A leucine on a helix crowded with arginines marked the binding site on the target, tRNA-dihydrouridine synthase B from Bacteroidota. A 94-residue minibinder was edited against this site, with each mutant made from and compared with the current lead, the best design so far. All structures and outcomes were computational predictions, and none was tested in the laboratory.

Target sequence, possibly a single domain of the protein: MVGRASFGTPWIFREIKHYLETGEELPKEPFSWYLDVLKQQINQSVNRLDERRGILHSRRHLAATPLFKGIPDFKSTRIAMLRANTMDELFEIMDGIEEKFGLR

Starting binder: DDDDDDDDMDYFFSLINAGVDIVDDSVEKIKKIDPDFDDDEAVDDVLDIYDFALDELASDDYDDEDLEEKIISKFGKLLNKLSTAYAAAIAKRQ

Structure prediction before any mutation:
């Protein structure tokens, strides 16, 4: 039944598995945890493919993710992430989000 | 309208990702006939479409219908190139 790509929400399968095994929802993780899950997915895509194709796949995930929804004044940062052409550039932007927007 | 920047970006990125799905399907179809098909140009074209849309969205100088039409047109040109590549792959396979 899962048939759909989990673009932007790679943690969803862990949450489904936990609910099926225990009948309870997982407690929410800190923002940084979800950000790290996205970074791991990006790293895996770049390593599995090549940097250019990994960045393309990353743009699709970052364009679809709800993780940043509701952050005020986020437009320029969202655009900057989608424009990044290397994993290092992308991760530097992502690593700065919590402090820049006060999400800690 | 200015307050809906996230909704506008969501719409245009959804449009682009739908176009990328069609491009991916077309490339996969070509690769089933010609496994050595080089999709580098298609990847570049998709990244260019993202960059184009991001430039427009960052400028705040765009008209929604005009931007939508341009994105669709750019995917149309890319899909026409892939249609030609598909025909060439079929001809080569004989």
């Amino acid at each position: 039944m899962v048939g759909r790509a989990s673009f932007g929400t790679p943690w969803i399968f862990r949450e489904i598995k936990h609910y099926l095994e225990t009948g309870e929802e997982l407690p929410k993780e800190p923002f940084s945890w979800y950000l790290d899950v996205l970074k791991q997915q990006i790293n895996q895509s770049v390593n599995r493919l090549d940097e250019r194709r990994g960045i393309l796949h990353s743009r699709r995930h970052l364009a679809a993710t709800p993780l940043f929804k509701g952050i005020p004044d986020f437009k320029s940062t969202r655009i900057a992430m989608l424009r990044a052409n290397t994993m290092d550039e992308l991760f530097e932007i992502m690593d700065g989000i919590e402090e820049k927007f006060g999400l800690r | 309208d200015d307050d809906d920047d996230d909704d506008d970006m969501d719409y245009f990125f959804s449009l682009i990702n739908a176009g990328v799905d069609i491009v991916d399907d077309s490339v996969e179809k070509i690769k089933k006939i010609d496994p050595d098909f080089d999709d580098d140009e298609a990847v570049d074209d998709v990244l260019d479409i993202y960059d184009f849309a991001l430039d427009e969205l960052a400028s705040d100088d765009y008209d929604d219908e005009d931007l939508e039409e341009k994105i669709i047109s750019k995917f149309g040109k890319l899909l026409n190139k892939l249609s030609t590549a598909y025909a060439a792959a079929i001809a080569k396979r004989q």

The first mutant carried V43Y in binder helix 2, where the valine rested against target R53. Computed binding went down sharply. No reliable placement of the binder emerged, so contacts could not explain the loss, although a tyrosine may have been too bulky for the space.

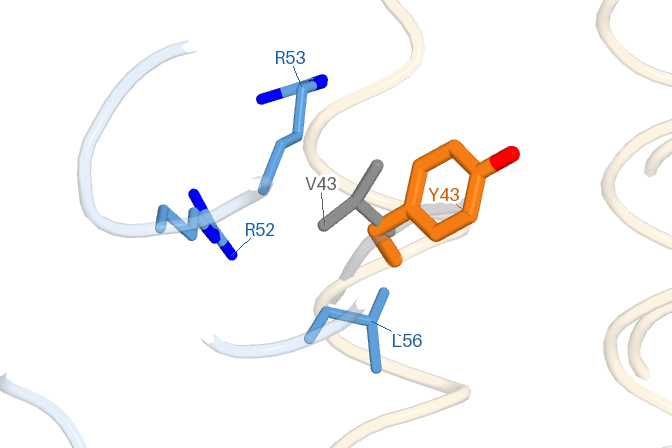
V43Y beside target R52, R53 and L56, with the old side chain in gray, the new one in orange and target residues in blue. Each close-up shows one of several predicted models, with close polar atoms joined by dashes; a bond that most other predictions lack is treated as absent in the text.

One helical turn along, L47Y replaced a leucine that lay against target L56 and R59 and made a backbone hydrogen bond to R59. The edit was predicted to be helpful, and this mutant became the current lead. The tyrosine spread across target R52, I55, L56 and R59 and hydrogen-bonded to the backbone of R52 and L56. The gain probably came from pairing a broad ring, which covered more of the target helix, with a hydroxyl able to anchor it.

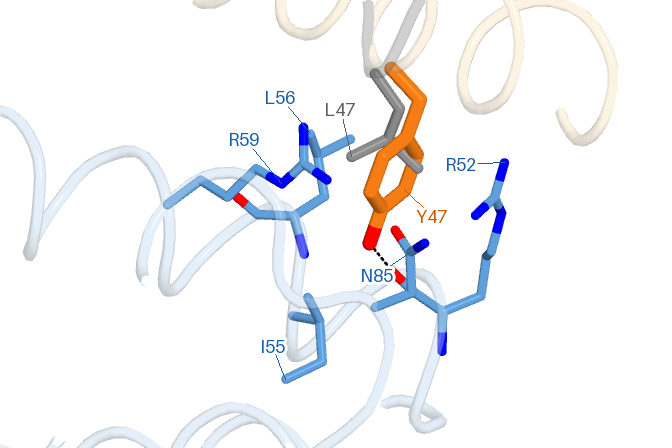
L47Y with target R52, I55, L56, R59 and N85.

L54H changed a helix 2 leucine that nestled among target I79, L82 and R83. Computed binding fell steeply, and the leucine was kept. The histidine still met L82 and R83 but lost I79, and the salt bridge from binder D51 to target R59 disappeared. A polar, rigid ring was likely a poor substitute for an aliphatic side chain on this hydrophobic patch.

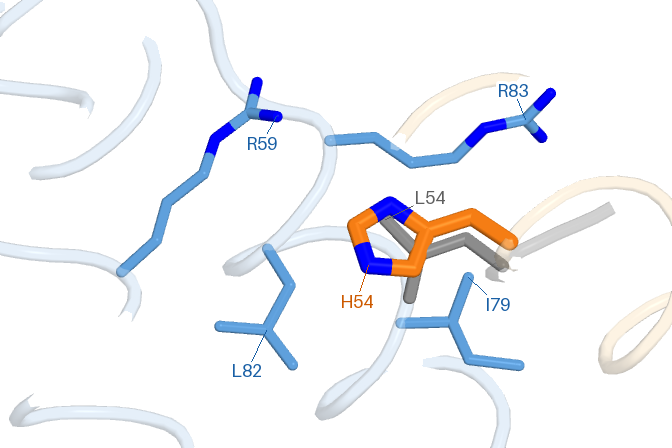
L54H with target R59, I79, L82 and R83.

The neighboring binder alanine, which had no lasting contact with the target, was enlarged by A53V. This was predicted to be harmless but brought no gain, and it was not carried forward. The valine did not engage the target either, so its extra hydrophobic surface apparently went unused.

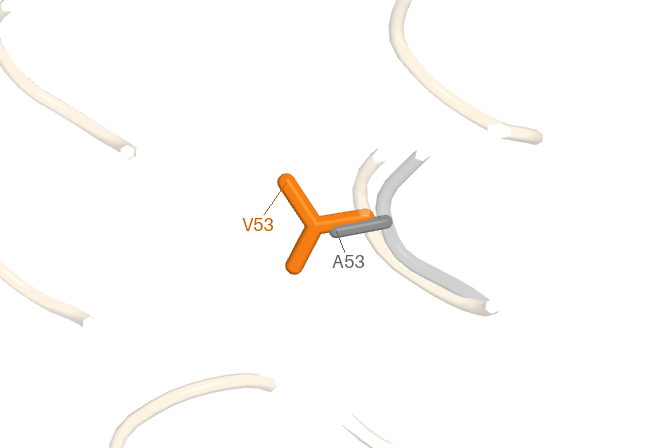
A53V, with no target residue near enough to be drawn.

V46I lengthened a helix 2 valine that touched target L56. Computed binding stayed about level, leaving the current lead in place. The isoleucine touched the same leucine and found no new partner, suggesting that valine already supplied what this contact needed.

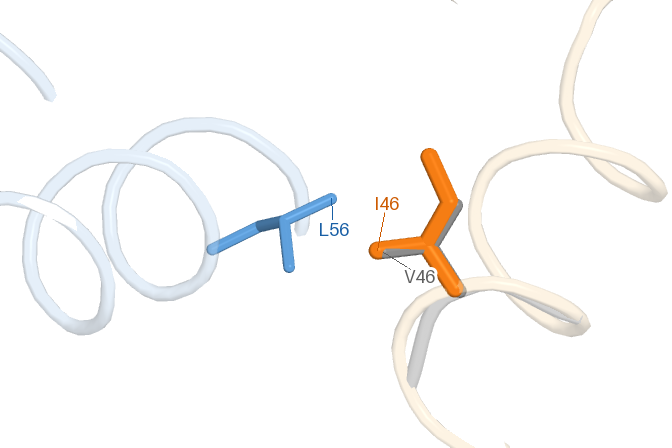
V46I beside target L56.

Near the start of binder helix 1, D2E altered an aspartate that sat close to the negative charge of target D73. The edit made no appreciable difference to computed binding and was set aside. Glutamate carried the same charge and remained near D73, so any repulsion presumably persisted.

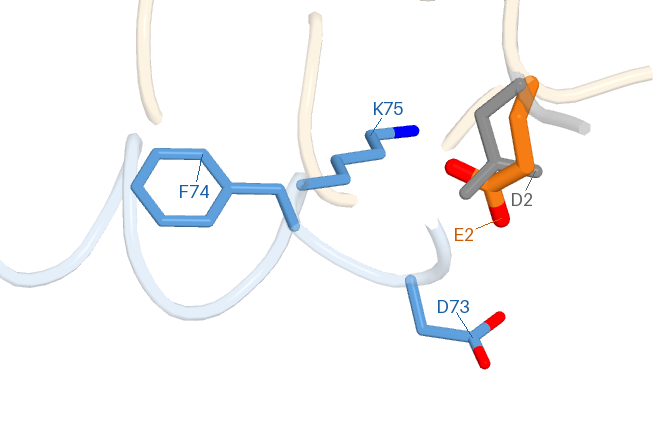
D2E with target D73, F74 and K75.

M9K, also in helix 1, replaced a methionine that lay across target K75, R78 and I79. It was predicted to be very harmful, and the methionine stayed. The lysine touched only K75, bringing like charges together. Binder L54 also lost target I79, and binder L57 lost its backbone hydrogen bond to target K75. Methionine had probably suited the nonpolar surface formed by the isoleucine and the stems of the basic residues, whose charged tips would repel a lysine.

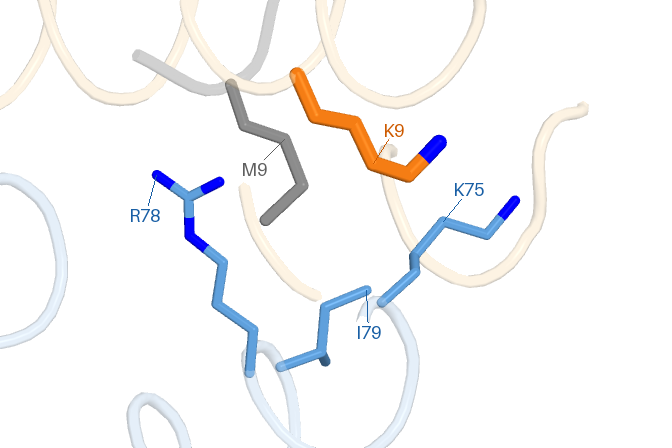
M9K with target K75, R78 and I79.

Y47E put an acid in place of the binder tyrosine that covered target R52, I55, L56 and R59 and bonded to the target backbone. Computed binding went down, so the tyrosine was retained. The glutamate formed a salt bridge with R52 and still touched R52 and L56, but the backbone hydrogen bonds and the contacts with I55 and R59 were gone. A complementary charge seemingly could not repay those losses.

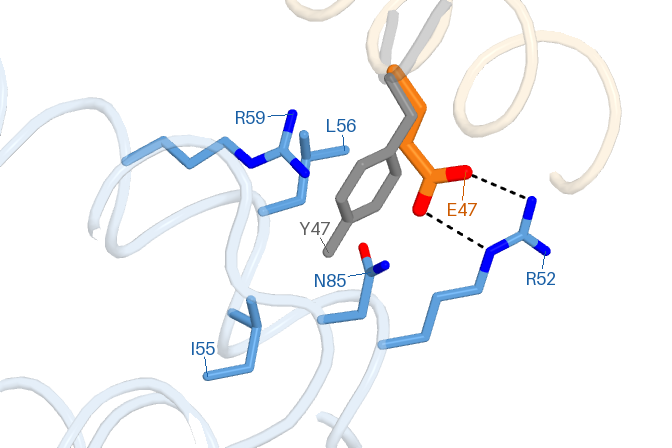
Y47E with target R52, I55, L56, R59 and N85.

V46G removed the helix 2 side chain that leaned on target L56. A large drop in computed binding followed, and the mutant was discarded. Glycine hardly reached the leucine. Since isoleucine had been tolerated, the likely cause was the missing hydrophobic contact, perhaps compounded by the tendency of glycine to loosen a helix.

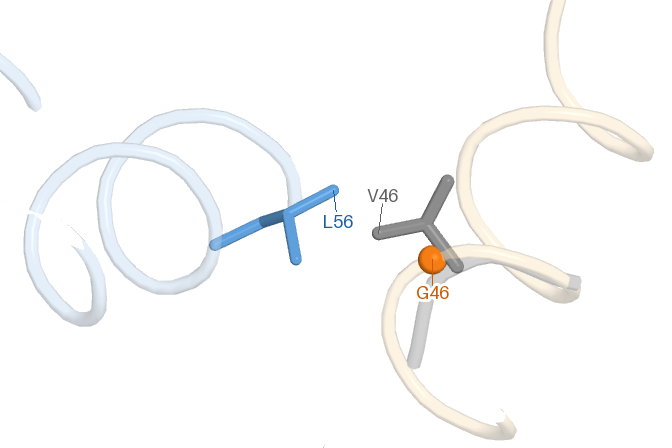
V46G beside target L56.

Y47R exchanged the binder tyrosine spanning target R52, I55, L56 and R59 for a long, basic residue. The edit was predicted to be strongly harmful and was not adopted. The arginine retained only L56, with no hydrogen bonds to the target backbone, and binder Y50 lost its own contact with L56. Like glutamate, arginine gave up the fit of the ring, and placing a positive charge near target R52 and R59 plausibly made the penalty larger.

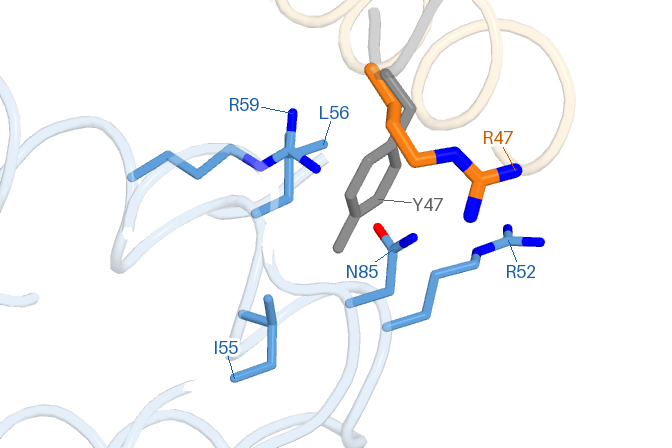
Y47R with target R52, I55, L56, R59 and N85.

Y50F took the hydroxyl off a helix 2 tyrosine that sat against target L56 and R59. Computed binding went up, and the mutant, now carrying L47Y+Y50F, became the current lead. The phenylalanine kept those partners and also reached target R60, while binder N17 gained a hydrogen bond to that arginine. Without the hydroxyl, the ring may have settled more closely against R60 and left it better placed for the asparagine.

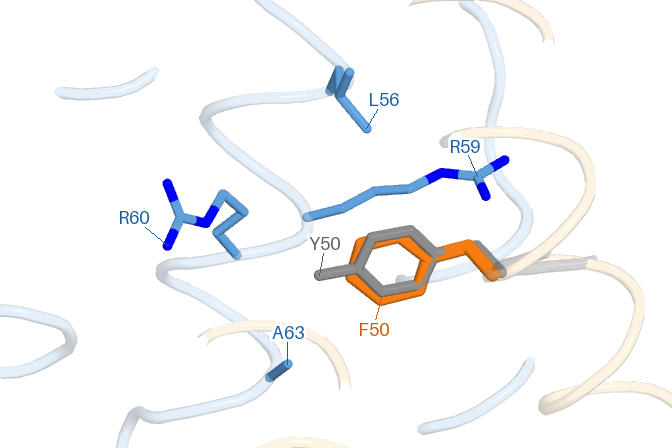
Y50F with target L56, R59, R60 and A63.

In the binder loop after helix 2, D60G removed an aspartate that formed a salt bridge with target K75. The prediction was that this was harmless, though no improvement, and the current lead stood. Glycine made no persistent target contact, and binder D2 no longer lay near target D73. The loop salt bridge may have been worth little, or its loss may have been offset by reduced repulsion.

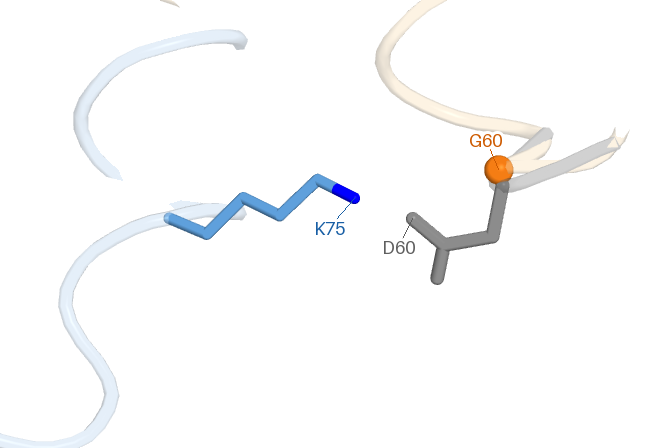
D60G beside target K75.

V46L offered another aliphatic shape in place of the binder valine touching target L56. Computed binding was essentially unchanged, and the valine remained. The new leucine preserved the contact, and a salt bridge appeared between binder D5 and target K75 without evident benefit. Taken with the isoleucine and glycine mutants, this implied that the position needed a hydrophobic side chain but was permissive about its branching.

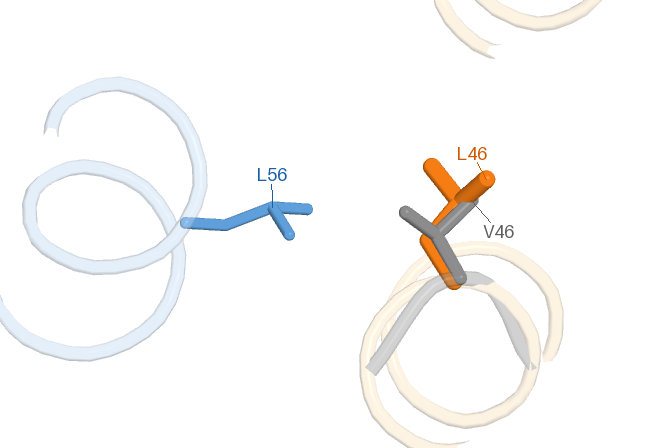
V46L beside target L56.

S26I replaced a helix 1 serine that had no stable partner on the target. The effect on computed binding was negligible, and the edit was dropped. The isoleucine likewise made no sustained contact. Elsewhere, binder D21 lost a salt bridge with target R4, which suggested that this pairing contributed little.

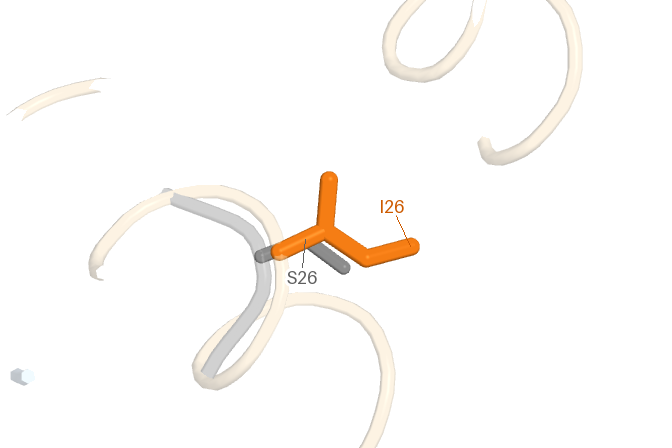
S26I, with no target residue close enough to be shown.

D60E extended the binder loop aspartate paired with target K75. It was predicted to be neutral and was not kept. Glutamate maintained the salt bridge. Because keeping and removing the charge had given similar results, this position appeared to have little influence on the interface.

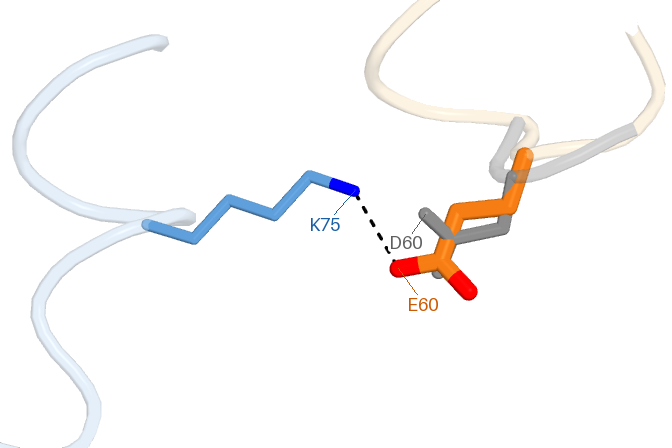
D60E beside target K75.

N17M replaced a helix 1 asparagine that rested on target R60 and was hydrogen-bonded to it, including to its backbone. This edit was predicted to be harmful, and the asparagine was retained. Methionine still touched R60 but made none of the hydrogen bonds. In addition, binder F13 lost target R78, binder F50 lost target R60, and binder D51 lost its salt bridge with target R59. The small amide had probably helped to align both binder helices on the target in a way that a longer, nonpolar chain could not.

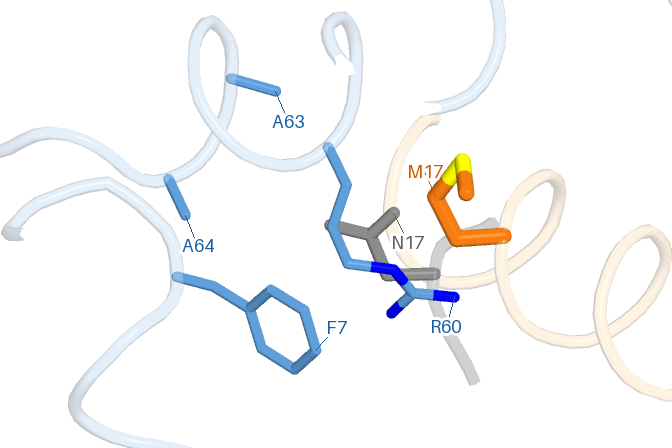
N17M with target F7, R60, A63 and A64.

D2E was then made in the L47Y+Y50F background, where the binder aspartate hydrogen-bonded to the backbone of target D73 while lying near its like charge. Computed binding again held steady, and the current lead was unchanged. Glutamate lost the hydrogen bond and stayed close to the acid, so that bond at the tip of the helix seemed dispensable.

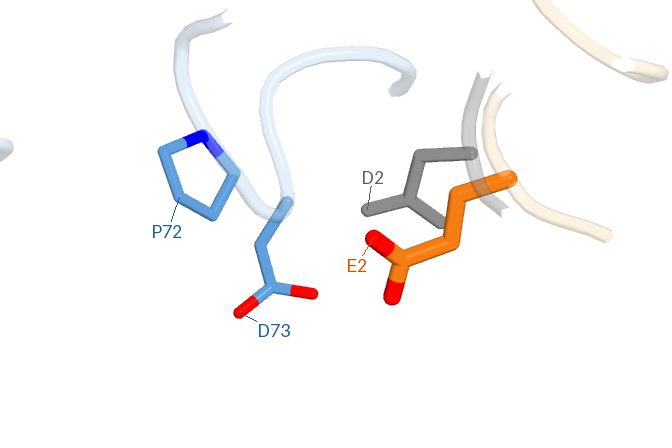
D2E with target P72 and D73.

Y47R was also repeated with F50 present in the binder, replacing the tyrosine that still covered target R52, I55, L56 and R59. Computed binding went far down, and the edit was rejected. The arginine again touched only L56 and lacked the backbone hydrogen bonds. Target R52 picked up a salt bridge with binder D40 and a contact with binder V43, while binder D21 lost its salt bridge with target R4. These rearrangements apparently could not make up for the missing tyrosine and the added positive charge.

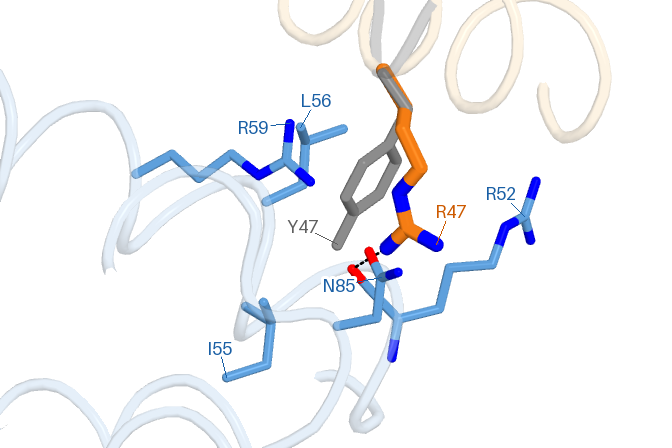
Y47R with target R52, I55, L56, R59 and N85.

L54H was revisited in the same background, where the binder leucine still met target I79, L82 and R83. As before, it was predicted to be very harmful and was not carried forward. Histidine kept L82 and R83 and lost I79, this time with no contacts lost elsewhere. That pointed to a poorer fit on the hydrophobic patch as the likely cause in both mutants, more than the salt bridge lost in the earlier one.

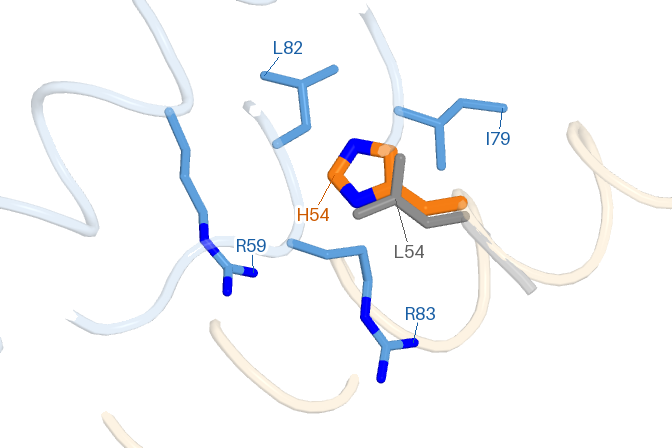
L54H with target R59, I79, L82 and R83.

The best design overall was L47Y+Y50F. Its computed binding was far above that of the starting binder, and its interface was predicted with confidence.

Final binder: DDDDDDDDMDYFFSLINAGVDIVDDSVEKIKKIDPDFDDDEAVDDVYDIFDFALDELASDDYDDEDLEEKIISKFGKLLNKLSTAYAAAIAKRQ

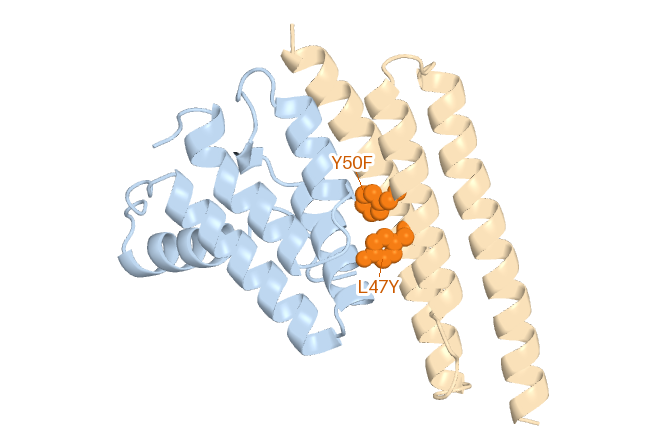
The whole final complex, with the target in pale blue, the binder in pale orange and the side chains changed by L47Y+Y50F as orange spheres.

Taken together, the predictions favored a binder that laid hydrophobic and aromatic side chains over target L56, I79 and the surrounding arginines, secured by hydrogen bonds to the target backbone. On binder helix 2, that meant a tyrosine at position 47 for both coverage and hydrogen bonding, a phenylalanine at 50, a leucine at 54 that reached target I79, and valine, isoleucine or leucine at 46. On binder helix 1, they favored the uncharged methionine at 9 and the hydrogen-bonding asparagine at 17. Binder F13 and a rim of acids, including D10, D21, D24, D44, D51 and D55, complemented the basic site in the model, but these were never edited, so their individual worth remained open. Binder positions 2, 26, 53 and 60 were indifferent to the edits tried.

The predictions argued against positive charge at binder positions 9 and 47, a large ring at 43, glycine at 46, a polar ring at 54 and a nonpolar replacement for the amide at 17. Even on this arginine-rich target, they disfavored trading a well-seated tyrosine for a salt bridge.